The target is a glycosyltransferase subfamily 4-like N-terminal domain-containing protein from a marine sediment metagenome.

Target sequence: MRISFTGTSHRDLTKRQWGELLAYLTKHREEINRIHHGDCINADTQFHALVEHLGMRHLVVLHPPRSSKKRAFCSAPISAAPAPYLKRNRKLATICDVLLAAPAQEREIQRSGTWATIRYARALGRPVKIFIP

Starting nanobody, numbered sequentially along the chain: QVQLQESGGGVVGPGGSLRLACAFSGRTSGISVEAWFRQTPGEERDFVAAIVIALGLPSYGDFVEGRFTITRDNAKNTVNLQMNFLKPEDTADYYCAAIALRRGKPSSWYWGQGTQVTVSS

Predicted structure:
């Protein structure tokens, strides 16, 4: 099972989001064979730390932003070339069997990169697991 | 080599409580995650709870619904599972497990031998 992760670059995950992501990764550890995320600060970095603690770093493919201010530079075996926001969101939604999303708000909003990625994945018929704050 | 030993299983009525413990011995350096799983005959192991040692971060399977609590005792090198409001569907073999990060190999689960929990009507 290939997973993609999307989360906010504007704040850290809540304790609830941390615990629920850890539960998901632990439960599905033997099924997961590829992990994609955006290599951004905040949520992506924290998600990456969970992946590392579970010994799953070897499955990671990074999809970094062009902006060095937003880029976390996580350690992973594979990294795509930096790309603009819209291209990265489409790629994350397209290449997965399941999208994991940790938005900053429980309600869907227009001006959220995380919610934009959720909308794109749903339009493609991809299953989405949302981890509300 | 890490050795894992569960204790605290037994028989309890519905709504009752049990406290499981897992003692870690041998080569325990490099353990990053400690967990509990459960298994009924003929089924795959199901995730119950985990804790990331470095973060003190607990996690729980959906069926737990706030009834179980995982804690770590650093002095005793044990991980505990407090199980409250037990239901007949909680009847299973409970296994403790750990991830140890080792150079040159993918991480794998180390497993205990299990302890039986029976919730009888």
């Amino acid at each position: 099972m290939r997973i993609s992760f999307t989360g906010t670059s504007h704040r850290d995950l809540t304790k609830r989001q941390w615990g629920e992501l850890l539960a998901y990764l632990t439960k599905h550890r033997e099924e997961i064979n590829r992990i994609h995320h955006g290599d951004c600060i905040n949520a992506d970095t924290q998600f990456h730390a969970l992946v590392e603690h579970l010994g799953m770093r070897h499955l990671v493919v990074l999809h970094p932003p062009r902006s060095s201010k937003k880029r976390a530079f996580c350690s992973a075996p594979i990294s795509a070339a930096p790309a603009p926001y819209l291209k990265r969101n489409r790629k994350l939604a397209t290449i997965c069997d399941v999208l994991l999303a940790a938005p900053a708000q429980e309600r869907e909003i227009q001006r959220s990169g995380t919610w934009a990625t959720i909308r794109y994945a749903r339009a493609l018929g991809r299953p989405v697991k949302i981890f509300i704050p | 080599q890490v050795q894992l030993q569960e204790s605290g299983g037994g028989v309890v009525g519905p709504g009752g409580s049990l406290r499981l413990a897992c003692a870690f011995s041998g080569r325990t350096s490099g353990i990053s995650v400690e967990a509990w799983f459960r298994q009924t005959p003929g089924e795959e192991r199901d995730f119950v709870a985990a804790i990331v040692i470095a973060l003190g971060l607990p996690s729980y399977g959906d069926f737990v619904e706030g009834r179980f609590t995982i804690t770590r005792d650093n002095a005793k090198n044990t991980v505990n599972l407090q199980m409250n409001f037990l239901k007949p569907e909680d009847t299973a073999d409970y296994y403790c497990a750990a991830i140890a990060l080792r150079r040159g190999k993918p991480s794998s689960w180390y497993w205990g031998q299990g302890t039986q929990v029976t919730v009888s009507s």

All structures and binding effects described here come from computation, and none has been measured.

## Mutant 1: V52E/L57I

Both edits are in CDR2, where Val52 rests against the target's Leu22 and His53, and Leu57 against its Trp18 and Leu22. Predicted affinity falls sharply, and the mutant cannot be placed reliably. Burying a carboxylate beside target Leu22 is probably costly, though the isoleucine may share the blame.

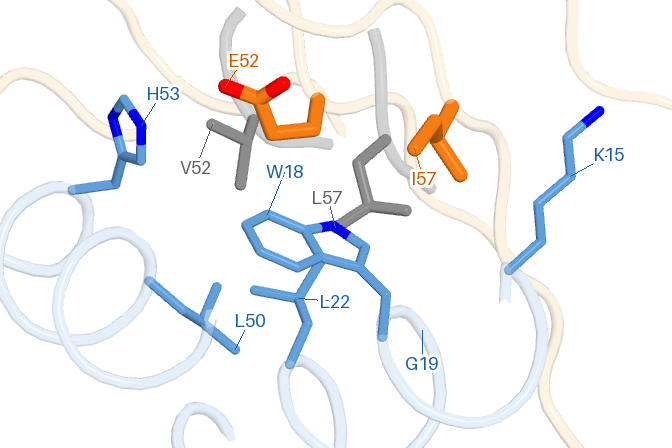
V52E/L57I near target Trp18, Leu22 and His53, with old side chains gray, new ones orange and target residues blue. In every panel, a dashed line is a polar contact in that particular model; the text counts only contacts that most of the models share.

## Mutant 2: V33N/L55I/W109F

The parent's Val33 (CDR1) touches target His53 and Leu54, Leu55 (CDR2) touches Trp18 and His53, and Trp109 (CDR3) lies against Thr26 and Arg29. The result is a large predicted loss, with no trustworthy pose. Nonpolar contacts become polar, reshaped or smaller all at once, and any of these could be responsible.

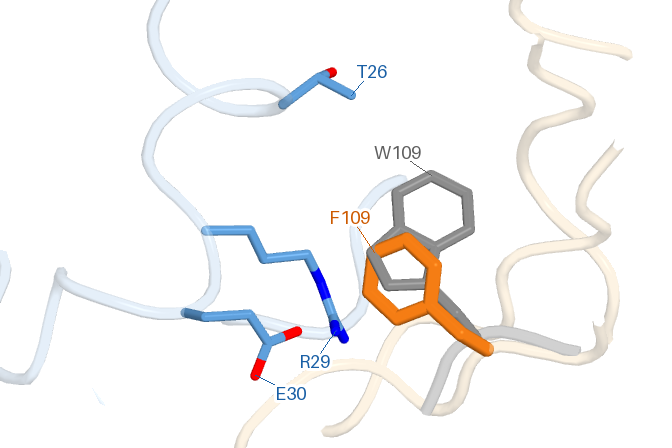
W109F near target Thr26, Arg29 and Glu30, overlaid on the parent's pose.

## Mutant 3: L57A/S59N/L101F

Leu57 covers target Trp18 and Leu22, while Ser59, also in CDR2, sits against Gly19, Leu22 and Ala23. Leu101 in CDR3 only grazes the target's Glu52, His53 and Gly55. This mutant is far inferior by the score, and its position is uncertain. Alanine likely leaves a gap, while asparagine may crowd the target helix.

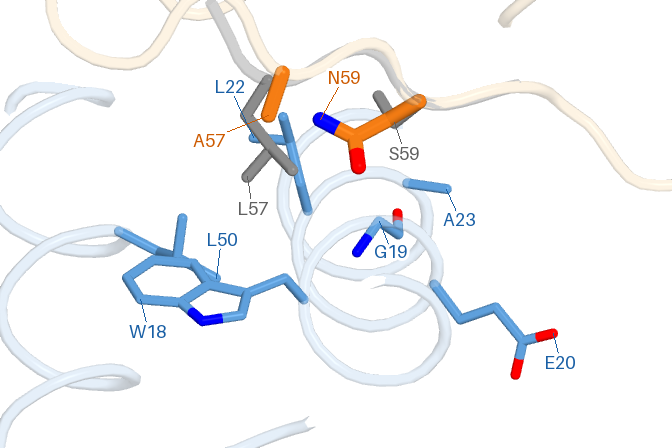
L57A/S59N near target Trp18, Gly19, Leu22 and Ala23, overlaid on the parent's pose.

## Mutant 4: K105D

This edit reverses the charge of CDR3's Lys105, which makes no lasting contact with the target. It is predicted to boost binding, and the mutant becomes the parent. Asp105 also stays clear, although binder Ser32 now nestles against target His53. The contacts do not explain the gain; a shift in loop shape or long-range electrostatics might.

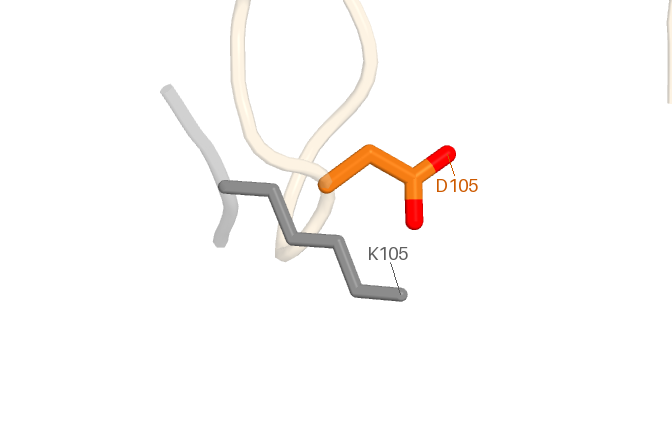
K105D, with no target residue near enough to draw.

## Mutant 5: I99T/S107R

In the parent's CDR3, Ile99 leans on target Arg29 and Leu54, and Ser107 hydrogen-bonds to Arg29 and the Gly55 backbone. The modelled interface deteriorates badly. Thr99 keeps only Leu54, and Arg107 merely brushes target Glu30. Binder Ser108 picks up a backbone hydrogen bond to Arg29, but Leu55 leaves target His53. Losing the serine's bonds and bringing a positive charge near Arg29 could both hurt.

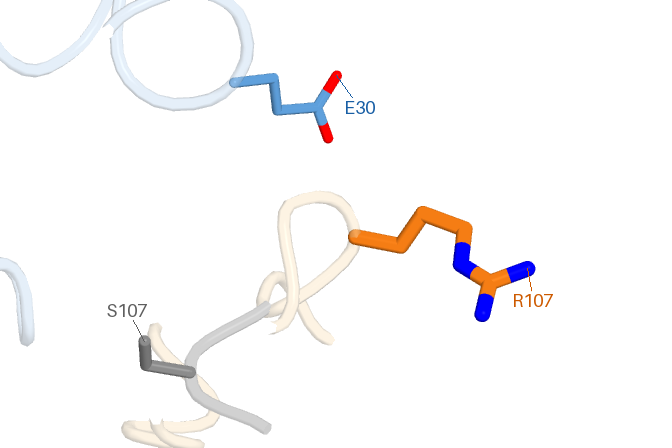
S107R near target Glu30, with the parent overlaid on the new pose.

## Mutant 6: L57M/S59D/L101A

The edits replace Leu57, on target Trp18 and Leu22; Ser59, on Gly19, Leu22 and Ala23; and Leu101, at the fringe near His53. Predicted affinity falls steeply, leaving no dependable model of the complex. Aspartate pressed against a nonpolar surface is a plausible cause, but it is not isolated here.

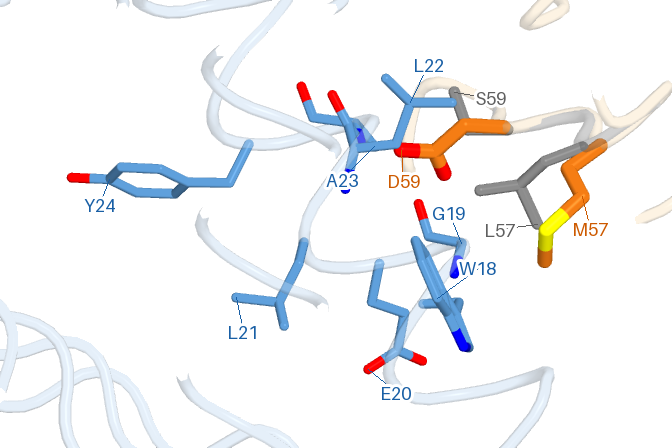
L57M/S59D near target Trp18, Gly19, Leu22 and Ala23, overlaid on the parent's pose.

## Mutant 7: P58W/S59D

CDR2's Pro58 skims target Gly19 and Leu22, next to Ser59 in its niche by Ala23. The pair is predicted to diminish binding severely, and no convincing pose emerges. Asp59 again accompanies a loss, although a bulky tryptophan could itself disturb the fit.

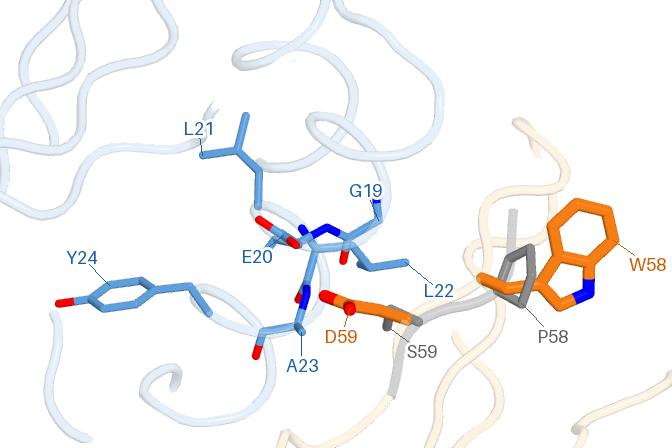
P58W/S59D near target Gly19, Leu22 and Ala23, overlaid on the parent's pose.

## Mutant 8: S59K

Only Ser59 changes, facing target Gly19, Leu22 and Ala23. That is enough for a large predicted loss and an unresolved binding mode. Target glycine and alanine let the binder come very close to the helix, which probably leaves little room for a long, charged side chain.

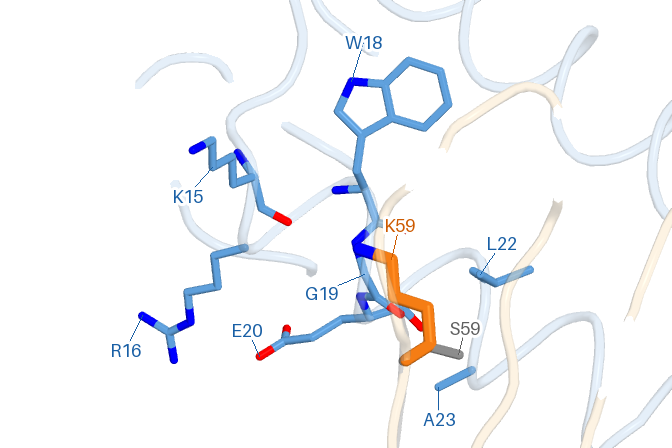
S59K near target Gly19, Leu22 and Ala23, overlaid on the parent's pose.

## Mutant 9: L57I

Leu57, which spans target Trp18 and Leu22, is swapped for its isomer. The mutant is inferior by the score. Ile57 holds Trp18 but loses Leu22, suggesting that branching nearer the backbone gives the wrong shape for reaching both. The milder loss than in mutant 1 also hints that V52E did harm of its own.

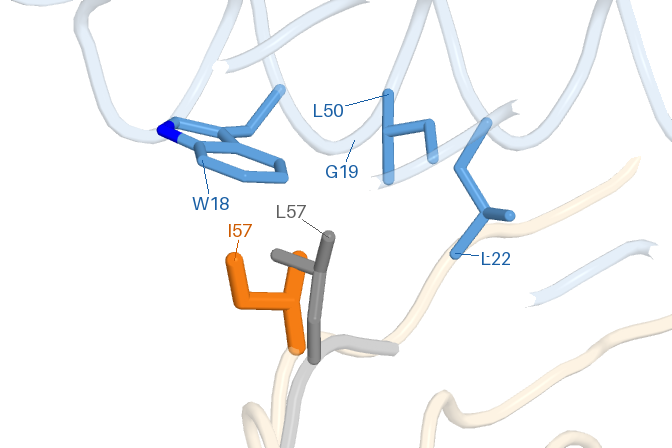
L57I near target Trp18, Gly19, Leu22 and Leu50.

## Mutant 10: A50T/I99M/S107Q

Ala50 in CDR2 lightly touches target Thr26. Ile99 meets target Arg29 and Leu54, and Ser107 hydrogen-bonds to Arg29 and Gly55. The modelled interface deteriorates so far that the pose is unreliable. Each new side chain is longer or bulkier, so crowding is possible, as is loss of the serine's hydrogen bonds.

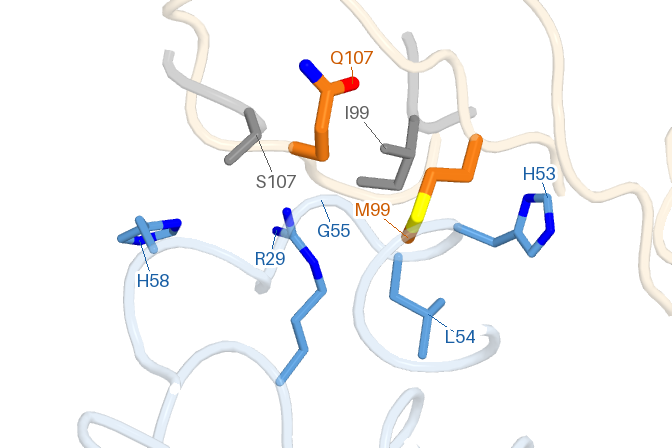
I99M/S107Q near target Arg29, Leu54 and Gly55.

## Mutant 11: S32Q/L101F/S108D

Ser32 in CDR1 sits against target His53 and hydrogen-bonds to its backbone. Leu101 and Ser108 make only glancing contacts, near target His53 and Arg29 respectively. A heavy predicted loss follows, without a credible pose. Glutamine may be too long to reproduce the serine's bond, though the other edits cannot be cleared.

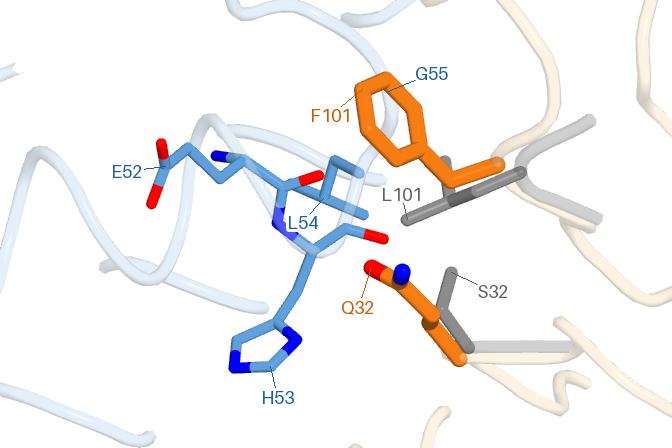
S32Q/L101F near target Glu52, His53, Leu54 and Gly55.

## Mutant 12: P58A/S108N

Both residues are peripheral, Pro58 brushing target Gly19 and Leu22, and Ser108 brushing Arg29. Predicted affinity rises, and both edits join K105D in the parent. Ala58 still skims Gly19 and Asn108 skims Arg29, while the binder's framework Asp46 gains a salt bridge to target Lys27. The benefit may come from a subtle repositioning, and neither edit can claim it alone.

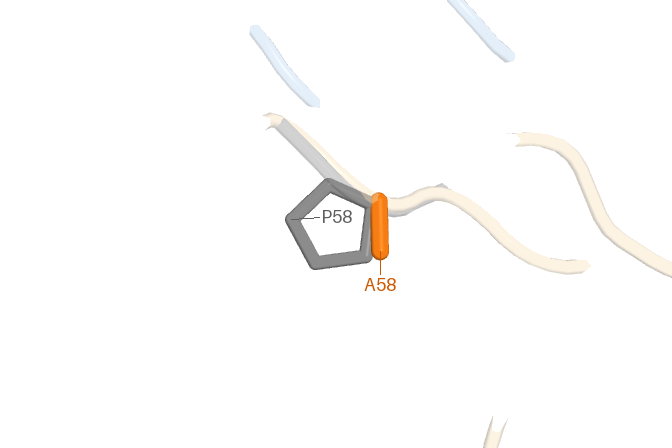
P58A, with no target residue within drawing range.

## Mutant 13: S32F/L55S

Ser32 hydrogen-bonds to the backbone of target His53, and Leu55 lies against that histidine and Trp18. These edits are predicted to diminish binding greatly, and the complex is poorly defined. Phenylalanine lacks the hydroxyl and serine offers little nonpolar surface, so either could undermine the hold around target His53.

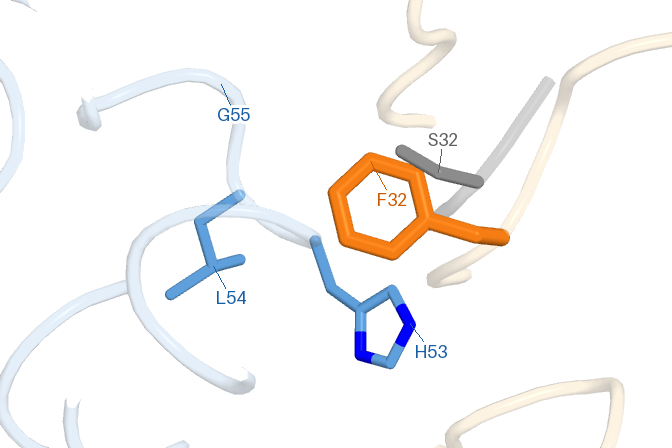
S32F near target His53, Leu54 and Gly55.

## Mutant 14: V33M/A50K/N108D

Val33 contacts target His53 and Leu54, Ala50 just reaches Leu22 and Thr26, and Asn108 grazes Arg29. By the score the mutant is far inferior, with no settled placement. Lysine in the alanine's tight space seems the likeliest problem, but the edits are not separated.

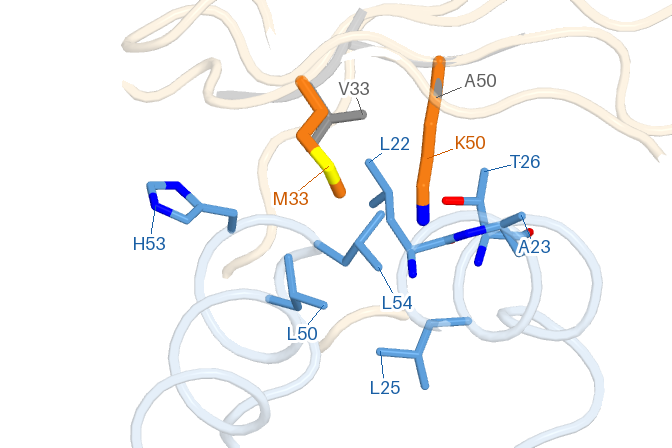
V33M/A50K near target Leu22, Thr26, His53 and Leu54, overlaid on the parent's pose.

## Mutant 15: S59F

An aromatic ring replaces Ser59 against target Gly19, Leu22 and Ala23. Predicted affinity falls drastically, and the pose becomes doubtful. Since nonpolar phenylalanine and charged lysine each cause a loss on their own, size is probably the main constraint here.

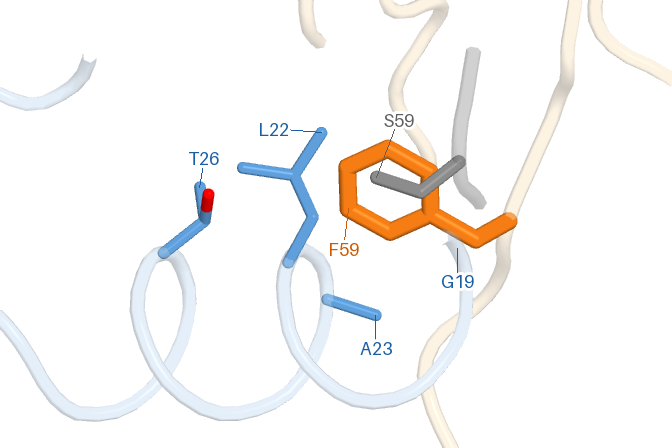
S59F near target Gly19, Leu22, Ala23 and Thr26.

## Mutant 16: V33L/P106F

Val33 rests on target His53 and Leu54, whereas Pro106 in CDR3 has no persistent partner. Predicted affinity is essentially unchanged, so the parent stays. Leu33 retains Leu54 but gives up His53, Phe106 reaches target His58, and the backbone of binder Gly56 hydrogen-bonds to target Lys15. The new contacts may simply offset the lost one.

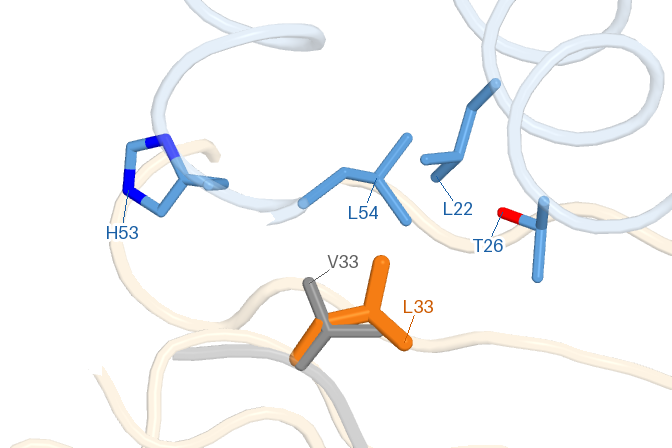
V33L near target Leu22, Thr26, His53 and Leu54.

## Mutant 17: T28I/S59G/I99V

Thr28 in CDR1 has no regular target contact. Ser59 abuts target Gly19, Leu22 and Ala23, and Ile99 touches Arg29 and Leu54. The modelled interface improves, and these edits are kept.

Ile28 remains out of contact, Gly59 only skims the helix, and Val99 keeps just Leu54. Binder Ala50 now settles against target Leu22 and Thr26. Lost are the Asp46 salt bridge to target Lys27, the Leu55 contact with target His53, and a Trp109 hydrogen bond to target Glu30. Glycine may let CDR2 sit closer, consistent with the losses from larger residues at 59, but no mutant tests it alone.

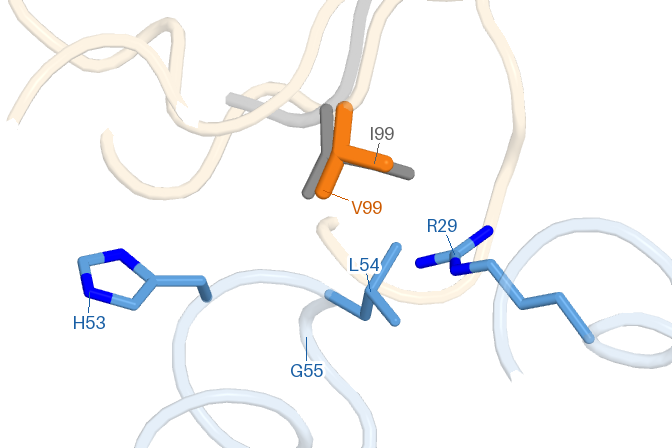
I99V near target Arg29, His53, Leu54 and Gly55.

## What the target wants

Mutant 17 is the best design overall, carrying T28I/P58A/S59G/I99V/K105D/S108N. It is far superior to the start by the score, and its interface is modelled with confidence.

Final sequence: QVQLQESGGGVVGPGGSLRLACAFSGRISGISVEAWFRQTPGEERDFVAAIVIALGLAGYGDFVEGRFTITRDNAKNTVNLQMNFLKPEDTADYYCAAVALRRGDPSNWYWGQGTQVTVSS

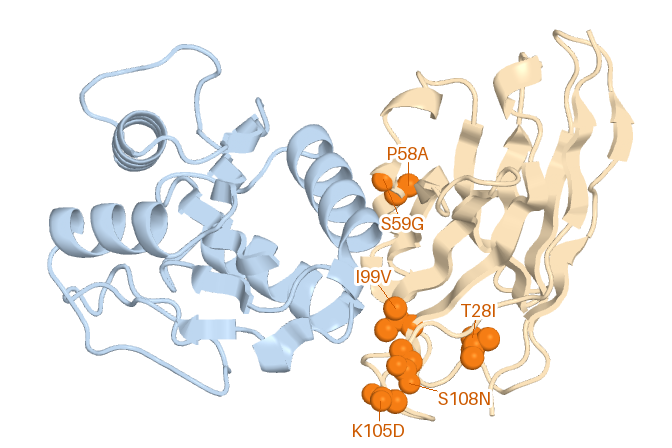
The final complex, with the target pale blue, the binder pale orange and side chains that differ from the start as orange spheres.

The predictions favor a close, largely nonpolar fit to the target's helices. On the stretch from Trp18 to Arg29, binder Leu55 and Leu57 cover Trp18, while Ala50, Val52 and Leu57 gather around Leu22. Leucine is preferred to isoleucine at 57. Framework Phe47, never varied, lies across target Ala23, Thr26 and Lys27, and Trp109 supplies a broad ring against Thr26 and Arg29.

Around target His53 and Leu54, the models favor a small hydrogen-bonding serine at binder position 32 and compact aliphatic residues at 33, 52 and 99. Ser107 also looks worth keeping, since both mutants replacing it fare badly, although it is not among the final model's main contacts. Most of these preferences rest on combined edits and remain tentative.

The clearest thing to avoid is bulk at binder position 59, where the predictions favor glycine or serine opposite target Gly19 and Ala23. Charges at 50 and 52 also look risky. Every predicted gain includes an edit at the margin of the interface or beyond it, while preserving the binder's main leucines and aromatic residues.